Side-chain edits in a minibinder against an archaeal SIS domain protein

The target was an SIS domain-containing protein from Archaea, possibly a single domain of it, with this sequence: MEEAEKHIIERITQTLEASDVKERDQFMDTILATDKIFIYGVGRSGLVAKSFAIRLVQLGLKVFFIGETVTPIVEPNDLVIIISNTGQTMSAVQTANIVRRVGATVVAITSRDHSKLAHAASVVIHLQTGTADEDSELAPLGTVFEDSTQIFLDGIVSNLAKKMGASESKMRARHSIWV

Its site was mostly helical, combining nonpolar M90, V93, I98 and V102, polar Q94, N97 and H119, and basic R100, R101 and K116. Loops contributed Q88, H114 and S115.

The starting binder had 94 residues: GIRYVDAEKVEAFIRDRYADIKIDEIFPFELPGSDYLYVDVYIKDDDGDFATFIDLALNVALSQEAAYAVVEQAFEKLIAQGFTEDVEIIADPQ

Modelled complex:
């Protein structure tokens, strides 16, 4: 295993071991209780958000990515999930504030518990990435956050599938060949 | 109802009146079915990082002058507490 790969895996492990179990269950219960789920992020966080959205569609959930052409109106019983490492992405913060004023639920996934996004969120999932000296060289920018979020959300999908009684074959039947 | 509050004028008022405060962004927006103009103001510290945040919900039936007074109230609260806490005001004609 290459040095950067080892470093990133160790950092993901540390980050996910610090995860708050209480927030995980609340997040899943909210997903199962809502009508429409909206997901948003920018850059690599947006790619992680889209990866999660695909899995939620495969579970049979009604999911939309904010900023795409055909997106319905957010309503008070809806959920908006926003992924931002720093919580300072202005489009994410503006989206969160609009959703808060609508009265819908905002879940923020971030590495910071104090930020513009965290101020606007109903629930904050704090992935405690911290820092390590080698990160600037081996896992630059938001790599640890983005990779930890990907793994965290894949874990959420696994647990949601169990709760919903979904099988891999049912999920495959919902798989879009164009996404 | 009749709409007196102009978002562009509110934003211009903030930028002119508080030019010495390090404002990062001002986001005015409206929602369908709401009687409010929402105005979010993000304020930086001396290092350029997020410091604090003003949330305004200005009833569109307020006079433009009354809307400016609410803005002044929000910034007065912010300055008085030393930029340490966020400020939220919901303003209606009363």
């Amino acid at each position: 295993m290459e040095e950067a790969e080892k470093h990133i895996i160790e950092r993901i492990t540390q980050t996910l071991e610090a995860s708050d179990v209480k927030e995980r269950d609340q997040f899943m219960d909210t997903i199962l209780a809502t009508d429409k789920i909206f997901i948003y992020g920018v850059g690599r966080s947006g790619l992680v958000a889209k990866s999660f959205a695909i899995r939620l569609v495969q579970l049979g959930l009604k999911v939309f990515f904010i900023g795409e052409t055909v997106t319905p109106i957010v309503e008070p019983n809806d959920l908006v999930i926003i992924i931002s490492n720093t919580g300072q992405t202005m489009s994410a913060v503006q989206t969160a504030n609009i959703v808060r004023r609508v009265g819908a639920t905002v879940v923020a996934i971030t590495s910071r518990d104090h930020s513009k996004l965290a101020h606007a969120a109903s629930v904050v999932i704090h992935l405690q990435t911290g820092t390590a000296d080698e990160d600037s060289e081996l896992a630059p920018l938001g790599t640890v956050f983005e990779d930890s979020t990907q793994i965290f959300l894949d874990g959420i999908v696994s647990n949601l599938a169990k709760k919903m009684g979904a099988s891999e074959s049912k999920m495959r039947a919902r798989h879009s060949i164009w996404v | 109802g009749i709409r007196y509050v102009d978002a562009e004028k509110v934003e211009a008022f903030i930028r002119d009146r508080y030019a010495d405060i390090k404002i990062d962004e001002i986001f005015p927006f409206e929602l369908p079915g709401s009687d409010y103009l929402y105005v979010d103001v993000y304020i930086k510290d001396d290092d350029g990082d997020f410091a604090t945040f003003i949330d305004l919900a200005l009833n569109v039936a307020l006079s433009q002058e009354a809307a400016y007074a609410v803005v002044e109230q929000a910034f007065e609260k912010l300055i008085a507490q030393g930029f340490t806490e966020d400020v939220e005001i919901i303003a209606d004609p009363q």

Each variant was compared with the parent sequence, meaning the best design up to that point. All structures and binding effects were computed, not measured, and may be mistaken.

A66E/D86S on the binder left predicted binding level with the parent sequence, and neither edit was kept. Position 66, in the second helix, made no steady contact with either side chain. Loop residue D86 had hydrogen-bonded to target H119, and serine gave up that bond, which suggested it was dispensable.

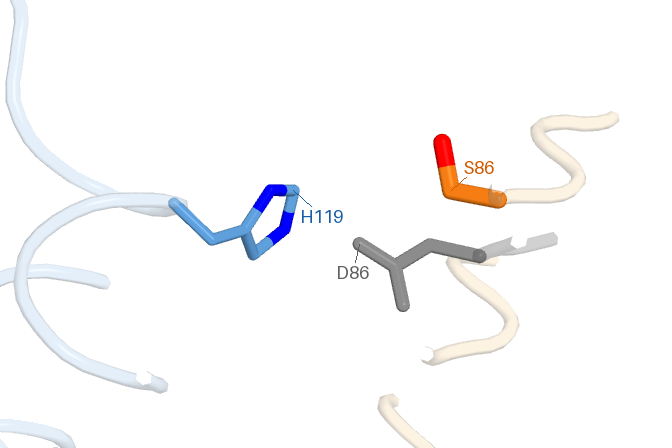
D86S is shown near target H119, with the old side chain gray, the new one orange and the target residue blue. Throughout, dashed lines are the polar contacts of just the one model drawn; the text counts only contacts that most of the models share.

Y42R brought a steep decline in predicted affinity. On the binder's second strand, Y42 had rested against target M90 and K116 and hydrogen-bonded to N97. The arginine variant could not be placed reliably. Losing the ring and bringing a positive charge near target K116 may both have contributed.

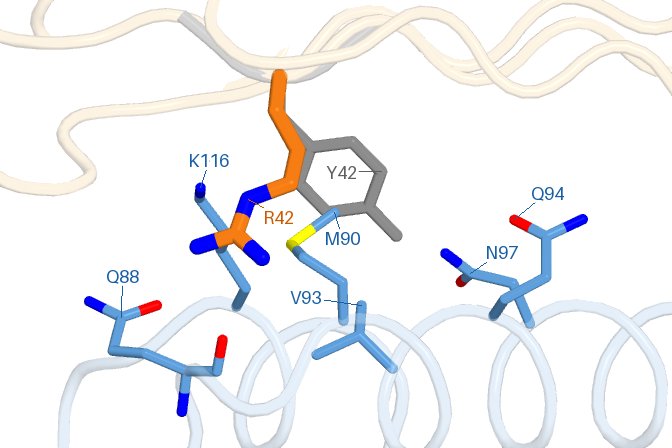
Y42R is overlaid on the earlier pose, among target residues including M90, N97 and K116.

Binding was next modelled for L31K, which hurt it severely. From a binder loop, L31 had lain against target R101 and V102, whereas lysine left no dependable binding arrangement. A patch made of arginine and valine probably suited a nonpolar neighbor better than another positive charge.

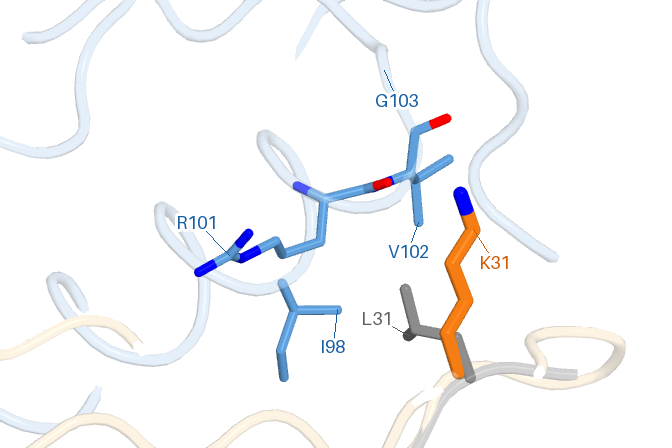
L31K is overlaid on the earlier pose beside target I98, R101, V102 and G103.

The D40N/A51L variant's predicted grip was tighter, and it became the parent sequence. On the second strand, D40 had hydrogen-bonded to target N97, while the neutral N40 nestled against it. Position 51, on the third strand, had no steady contact before or after, but the backbone of binder F50 gained a hydrogen bond to target H114. This comparison alone could not divide the credit between the edits.

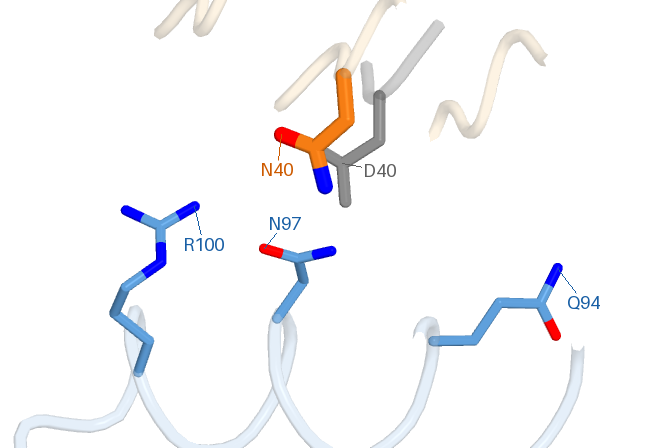
D40N is shown with target Q94, N97 and R100.

The computed outcome of D86A was positive for binding, and the edit was carried forward. Aspartate had touched and hydrogen-bonded to target H119, while alanine made no lasting contact. The backbone bond to target H114 also moved from binder F50 to L51. Aspartate's bond may not have repaid the cost of stripping water from its charge, although serine had brought no gain when paired with A66E.

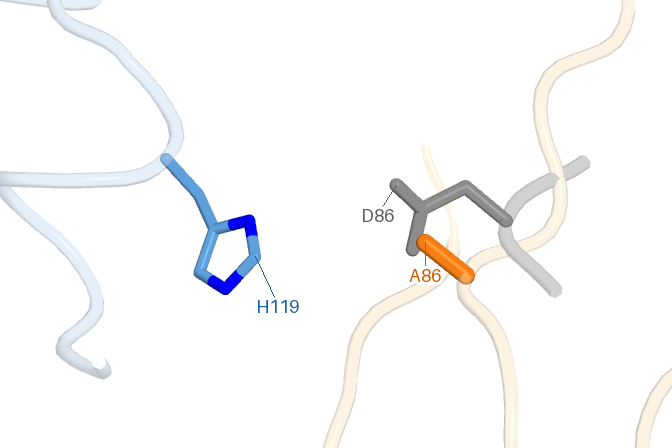
D86A is shown beside target H119.

Following F53Y, predicted binding was essentially unaltered, and the parent sequence stood. Either ring at this third-strand position leaned on target H119, and the added hydroxyl found no new partner.

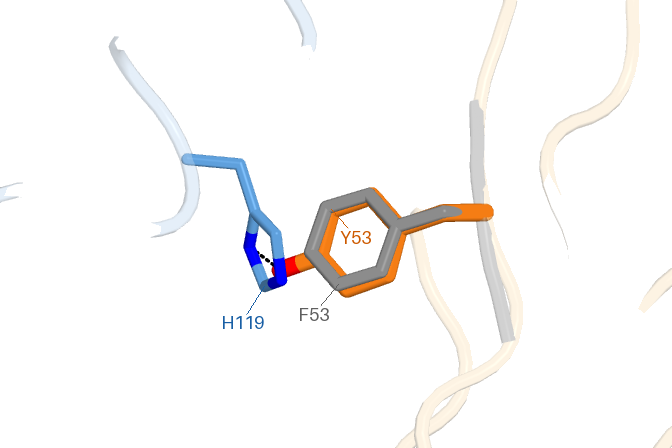
F53Y is shown beside target H119.

F53A on the binder raised predicted binding and entered the parent sequence. Alanine still reached target H119. Binder D55 gained a hydrogen bond to that histidine while losing a salt bridge to target R101. Binder E88 formed a salt bridge to target R100, and the F50 backbone regained its bond to target H114. Removing the ring plausibly let the surrounding residues settle more favorably.

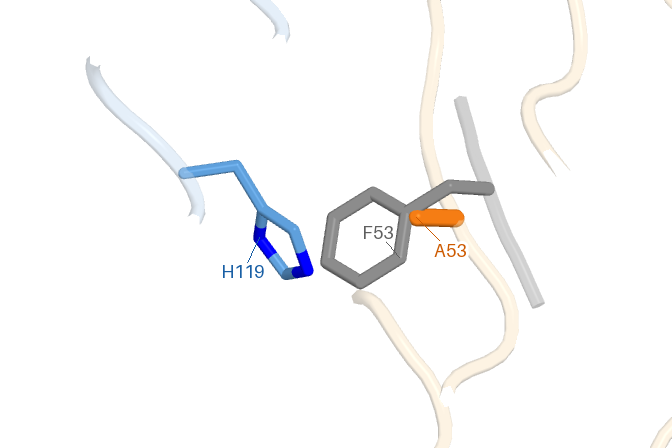
F53A is shown beside target H119.

Predicted affinity fell sharply with Y42N. Tyrosine had by now lain against target V93 and K116, still bonded to N97. With asparagine the binder shifted, and the new side chain only grazed the target's V42 and G43. The links from binder N40 to target N97 and from binder E88 to target R100 were lost. A short amide apparently could not replace the ring as an anchor.

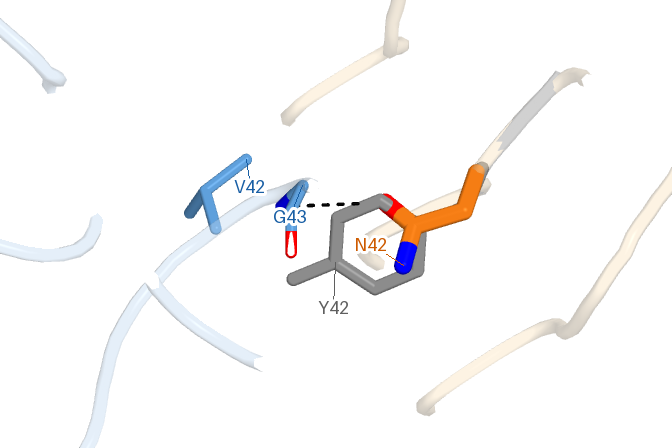
Y42N is shown near target V42 and G43, with the old binder overlaid on the new pose.

Binding was modelled for L51A, which neither helped nor hurt, so leucine stayed. Both residues bonded to target H114 through the backbone, which required no particular side chain. This reversal suggested that D40N had supplied the earlier joint gain, though the parent sequence had since changed.

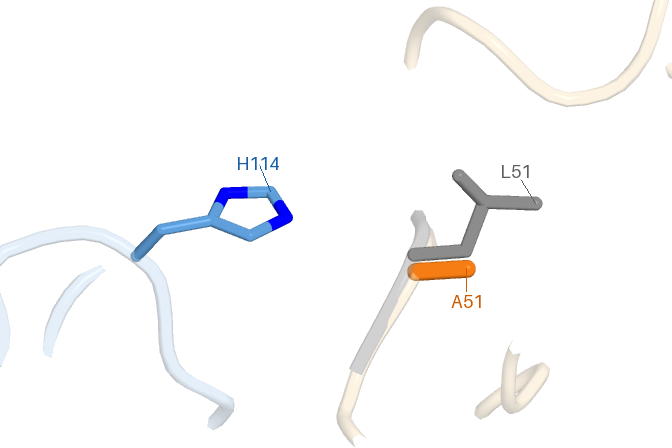
L51A is shown with target H114.

The A86K variant was predicted to hold the target more loosely. Alanine had only brushed target H119, whereas lysine put a positive charge close to target R100. Repulsion was a likely cause, and alanine was retained.

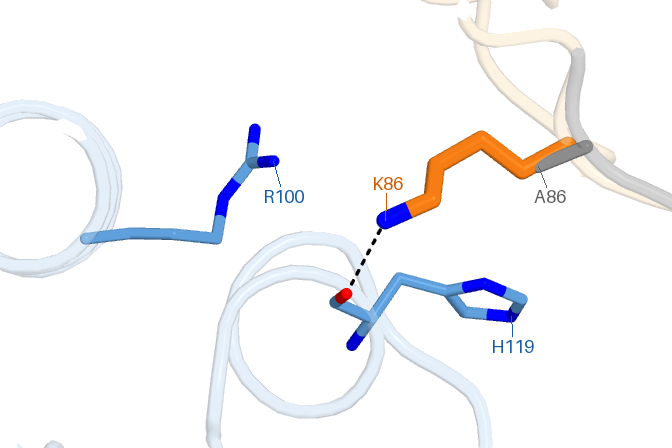
A86K is shown with target R100 and H119.

The computed outcome of Y42E was strongly negative. Glutamate touched target K116 and formed a salt bridge with it, but lacked tyrosine's contacts with V93 and N97. Binder E88 also lost its bridge to target R100. Complementary charge seemed a poor exchange for a side chain that provided both a broad surface and a hydrogen bond.

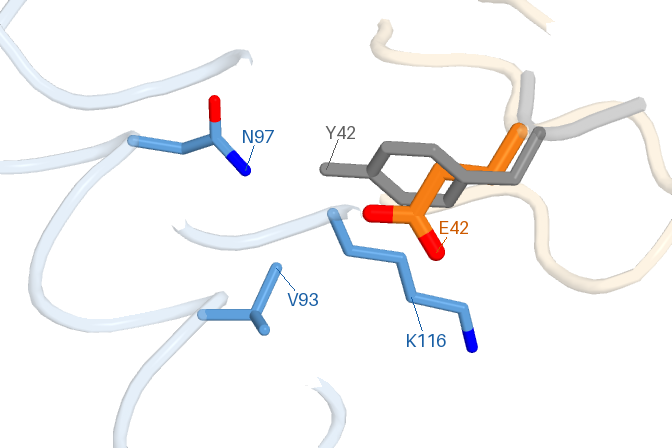
Y42E is shown with target V93, N97 and K116.

Following F50S/L56W, predicted binding was greatly reduced. Loop residue F50 had spread across target H114, S115, K116 and H119, whereas serine hydrogen-bonded to K116 and, through its backbone, to Q88. Third-strand position 56 scarcely reached target R101 as either residue. Binder D49, L51 and T52 gained contacts with target R112, S115 and H119, respectively, but binder N40, Y42 and L51 lost theirs with target N97, V93 and H114. The missing phenyl ring was the likelier cause of this rearrangement, although the edits were not separated.

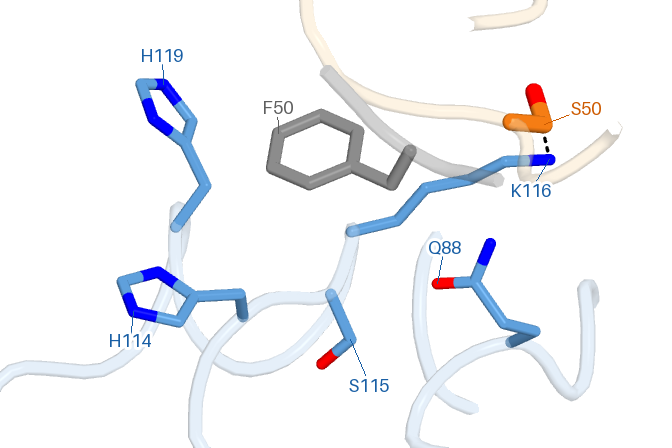
F50S is shown with target Q88, H114, S115, K116 and H119.

A86M on the binder lowered predicted binding. Methionine made fuller contact with target H119 than alanine had, so the contacts alone did not explain the decline. Together with the lysine result, it suggested that long side chains fitted poorly here, charged or not.

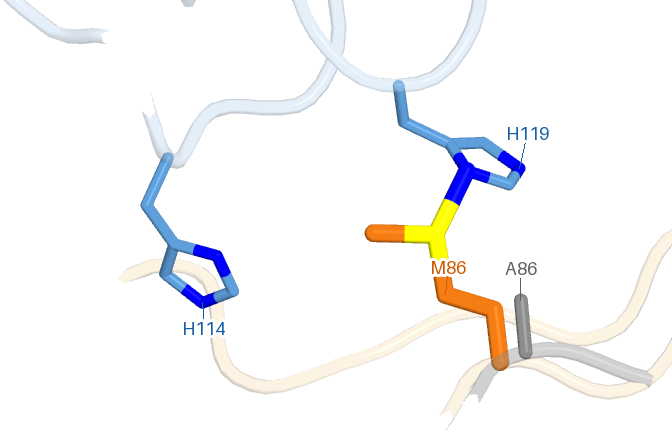
A86M is shown with target H114 and H119.

Predicted affinity for L51K showed no real departure from the parent sequence, which was retained. The backbone bond to target H114 survived, although binder E88 lost its bridge to target R100. Alanine, leucine and lysine thus ranked alike, as would be expected of a position working through its main chain.

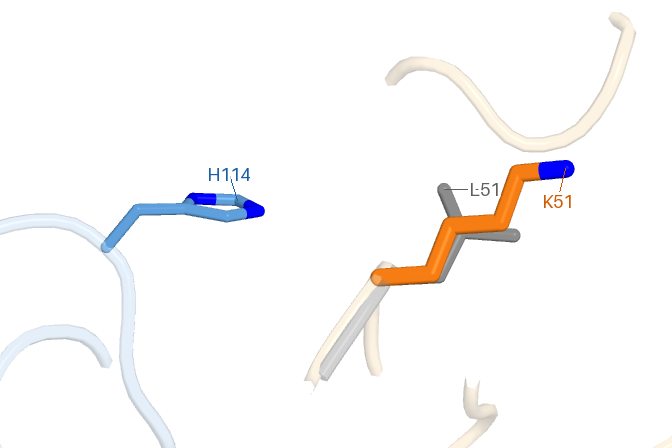
L51K is shown with target H114.

Binding was modelled for D24W/L31Y, which hurt it. On the first strand, tryptophan replaced the salt bridge from D24 to target K116 with packing against Q88 and K116, while binder E25 took up a bridge to that lysine. Y31 kept leucine's contacts with target R101 and V102 and added a hydrogen bond to the R101 backbone. The new contacts did not account for the decline, and neither edit could be blamed alone.

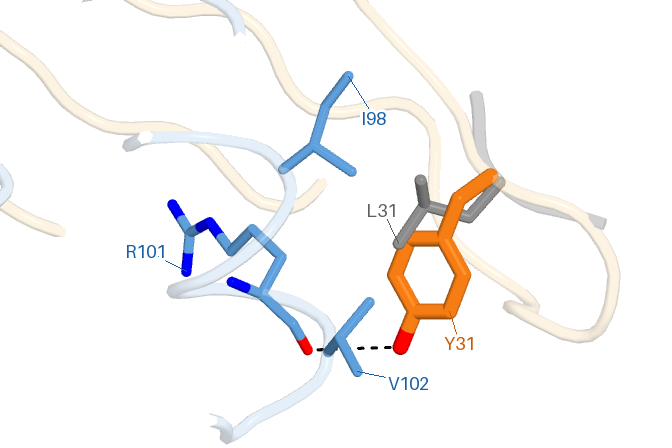
L31Y is shown with target I98, R101 and V102.

The F50Q variant's predicted grip was far looser. Glutamine touched only target S115, losing phenylalanine's packing with H114, K116 and H119 and its backbone bond to H114. As a single edit, it supported the inference that this loop depended on a broad nonpolar side chain.

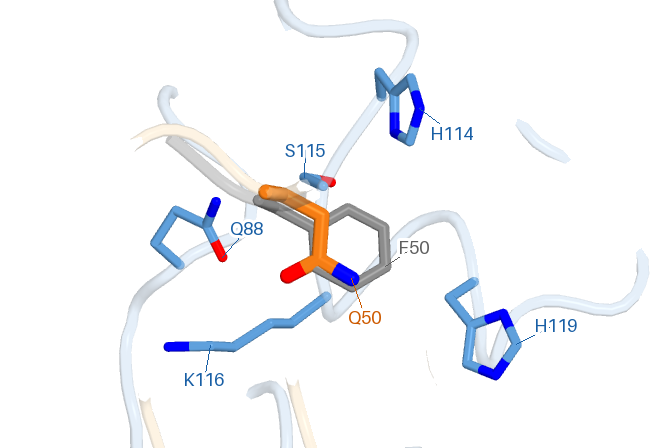
F50Q is shown with target Q88, H114, S115, K116 and H119.

The computed outcome of Y38L/Y42F was strongly negative for binding. On the second strand, Y38 had lain against target R101, and Y42 had hydrogen-bonded to target N97. The variant gave no trustworthy placement. Loss of the ring at 38, the hydroxyl at 42, or both could have been responsible.

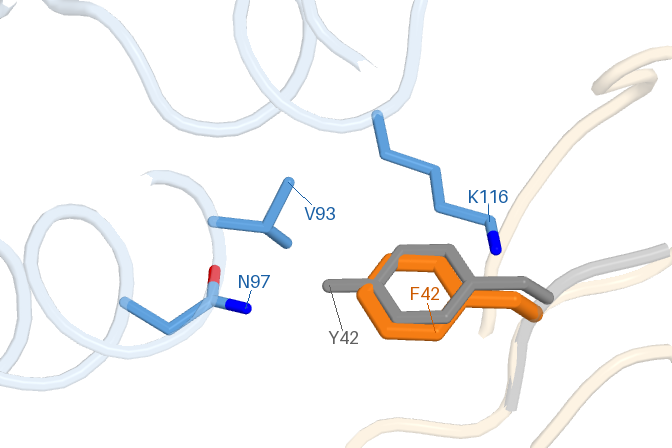
Y42F is shown with target V93, N97 and K116.

The best design overall carried D40N/A51L/F53A/D86A. It ranked far above the start in predicted binding, with a confidently modelled interface, and its sequence was: GIRYVDAEKVEAFIRDRYADIKIDEIFPFELPGSDYLYVNVYIKDDDGDFLTAIDLALNVALSQEAAYAVVEQAFEKLIAQGFTEAVEIIADPQ

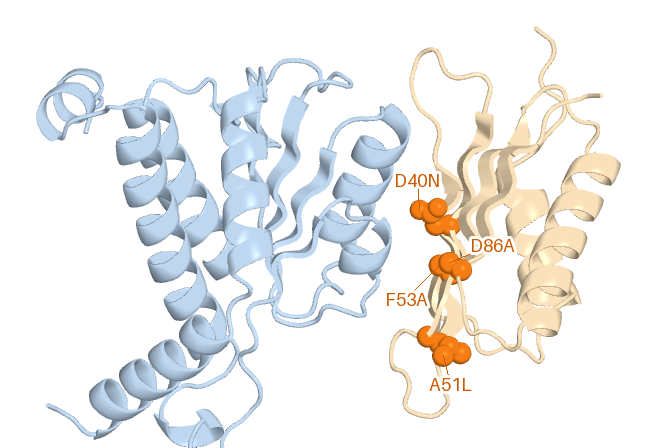
The final complex is shown with the target pale blue, the binder pale orange and side chains that differ from the start as orange spheres.

The predictions favored a binder with two aromatic anchors: tyrosine at 42, lying on target V93 and K116 and bonding to N97, and phenylalanine at 50, covering target H114, S115, K116 and H119. Leucine was preferred at 31, beside target R101 and V102, and asparagine probably at 40, facing target N97. Binder F27, F29 and Y38 extended the packing, while D24, D55 and E88 paired with the target's basic residues, though none of these six was edited alone.

Near target H119, the predictions favored alanine at binder positions 53 and 86, while position 51 tolerated varied side chains. They disfavored long side chains at 86, positive charges facing target R100, R101 or K116, and the exchange of either aromatic anchor for a nonaromatic polar residue, even one that gained a salt bridge.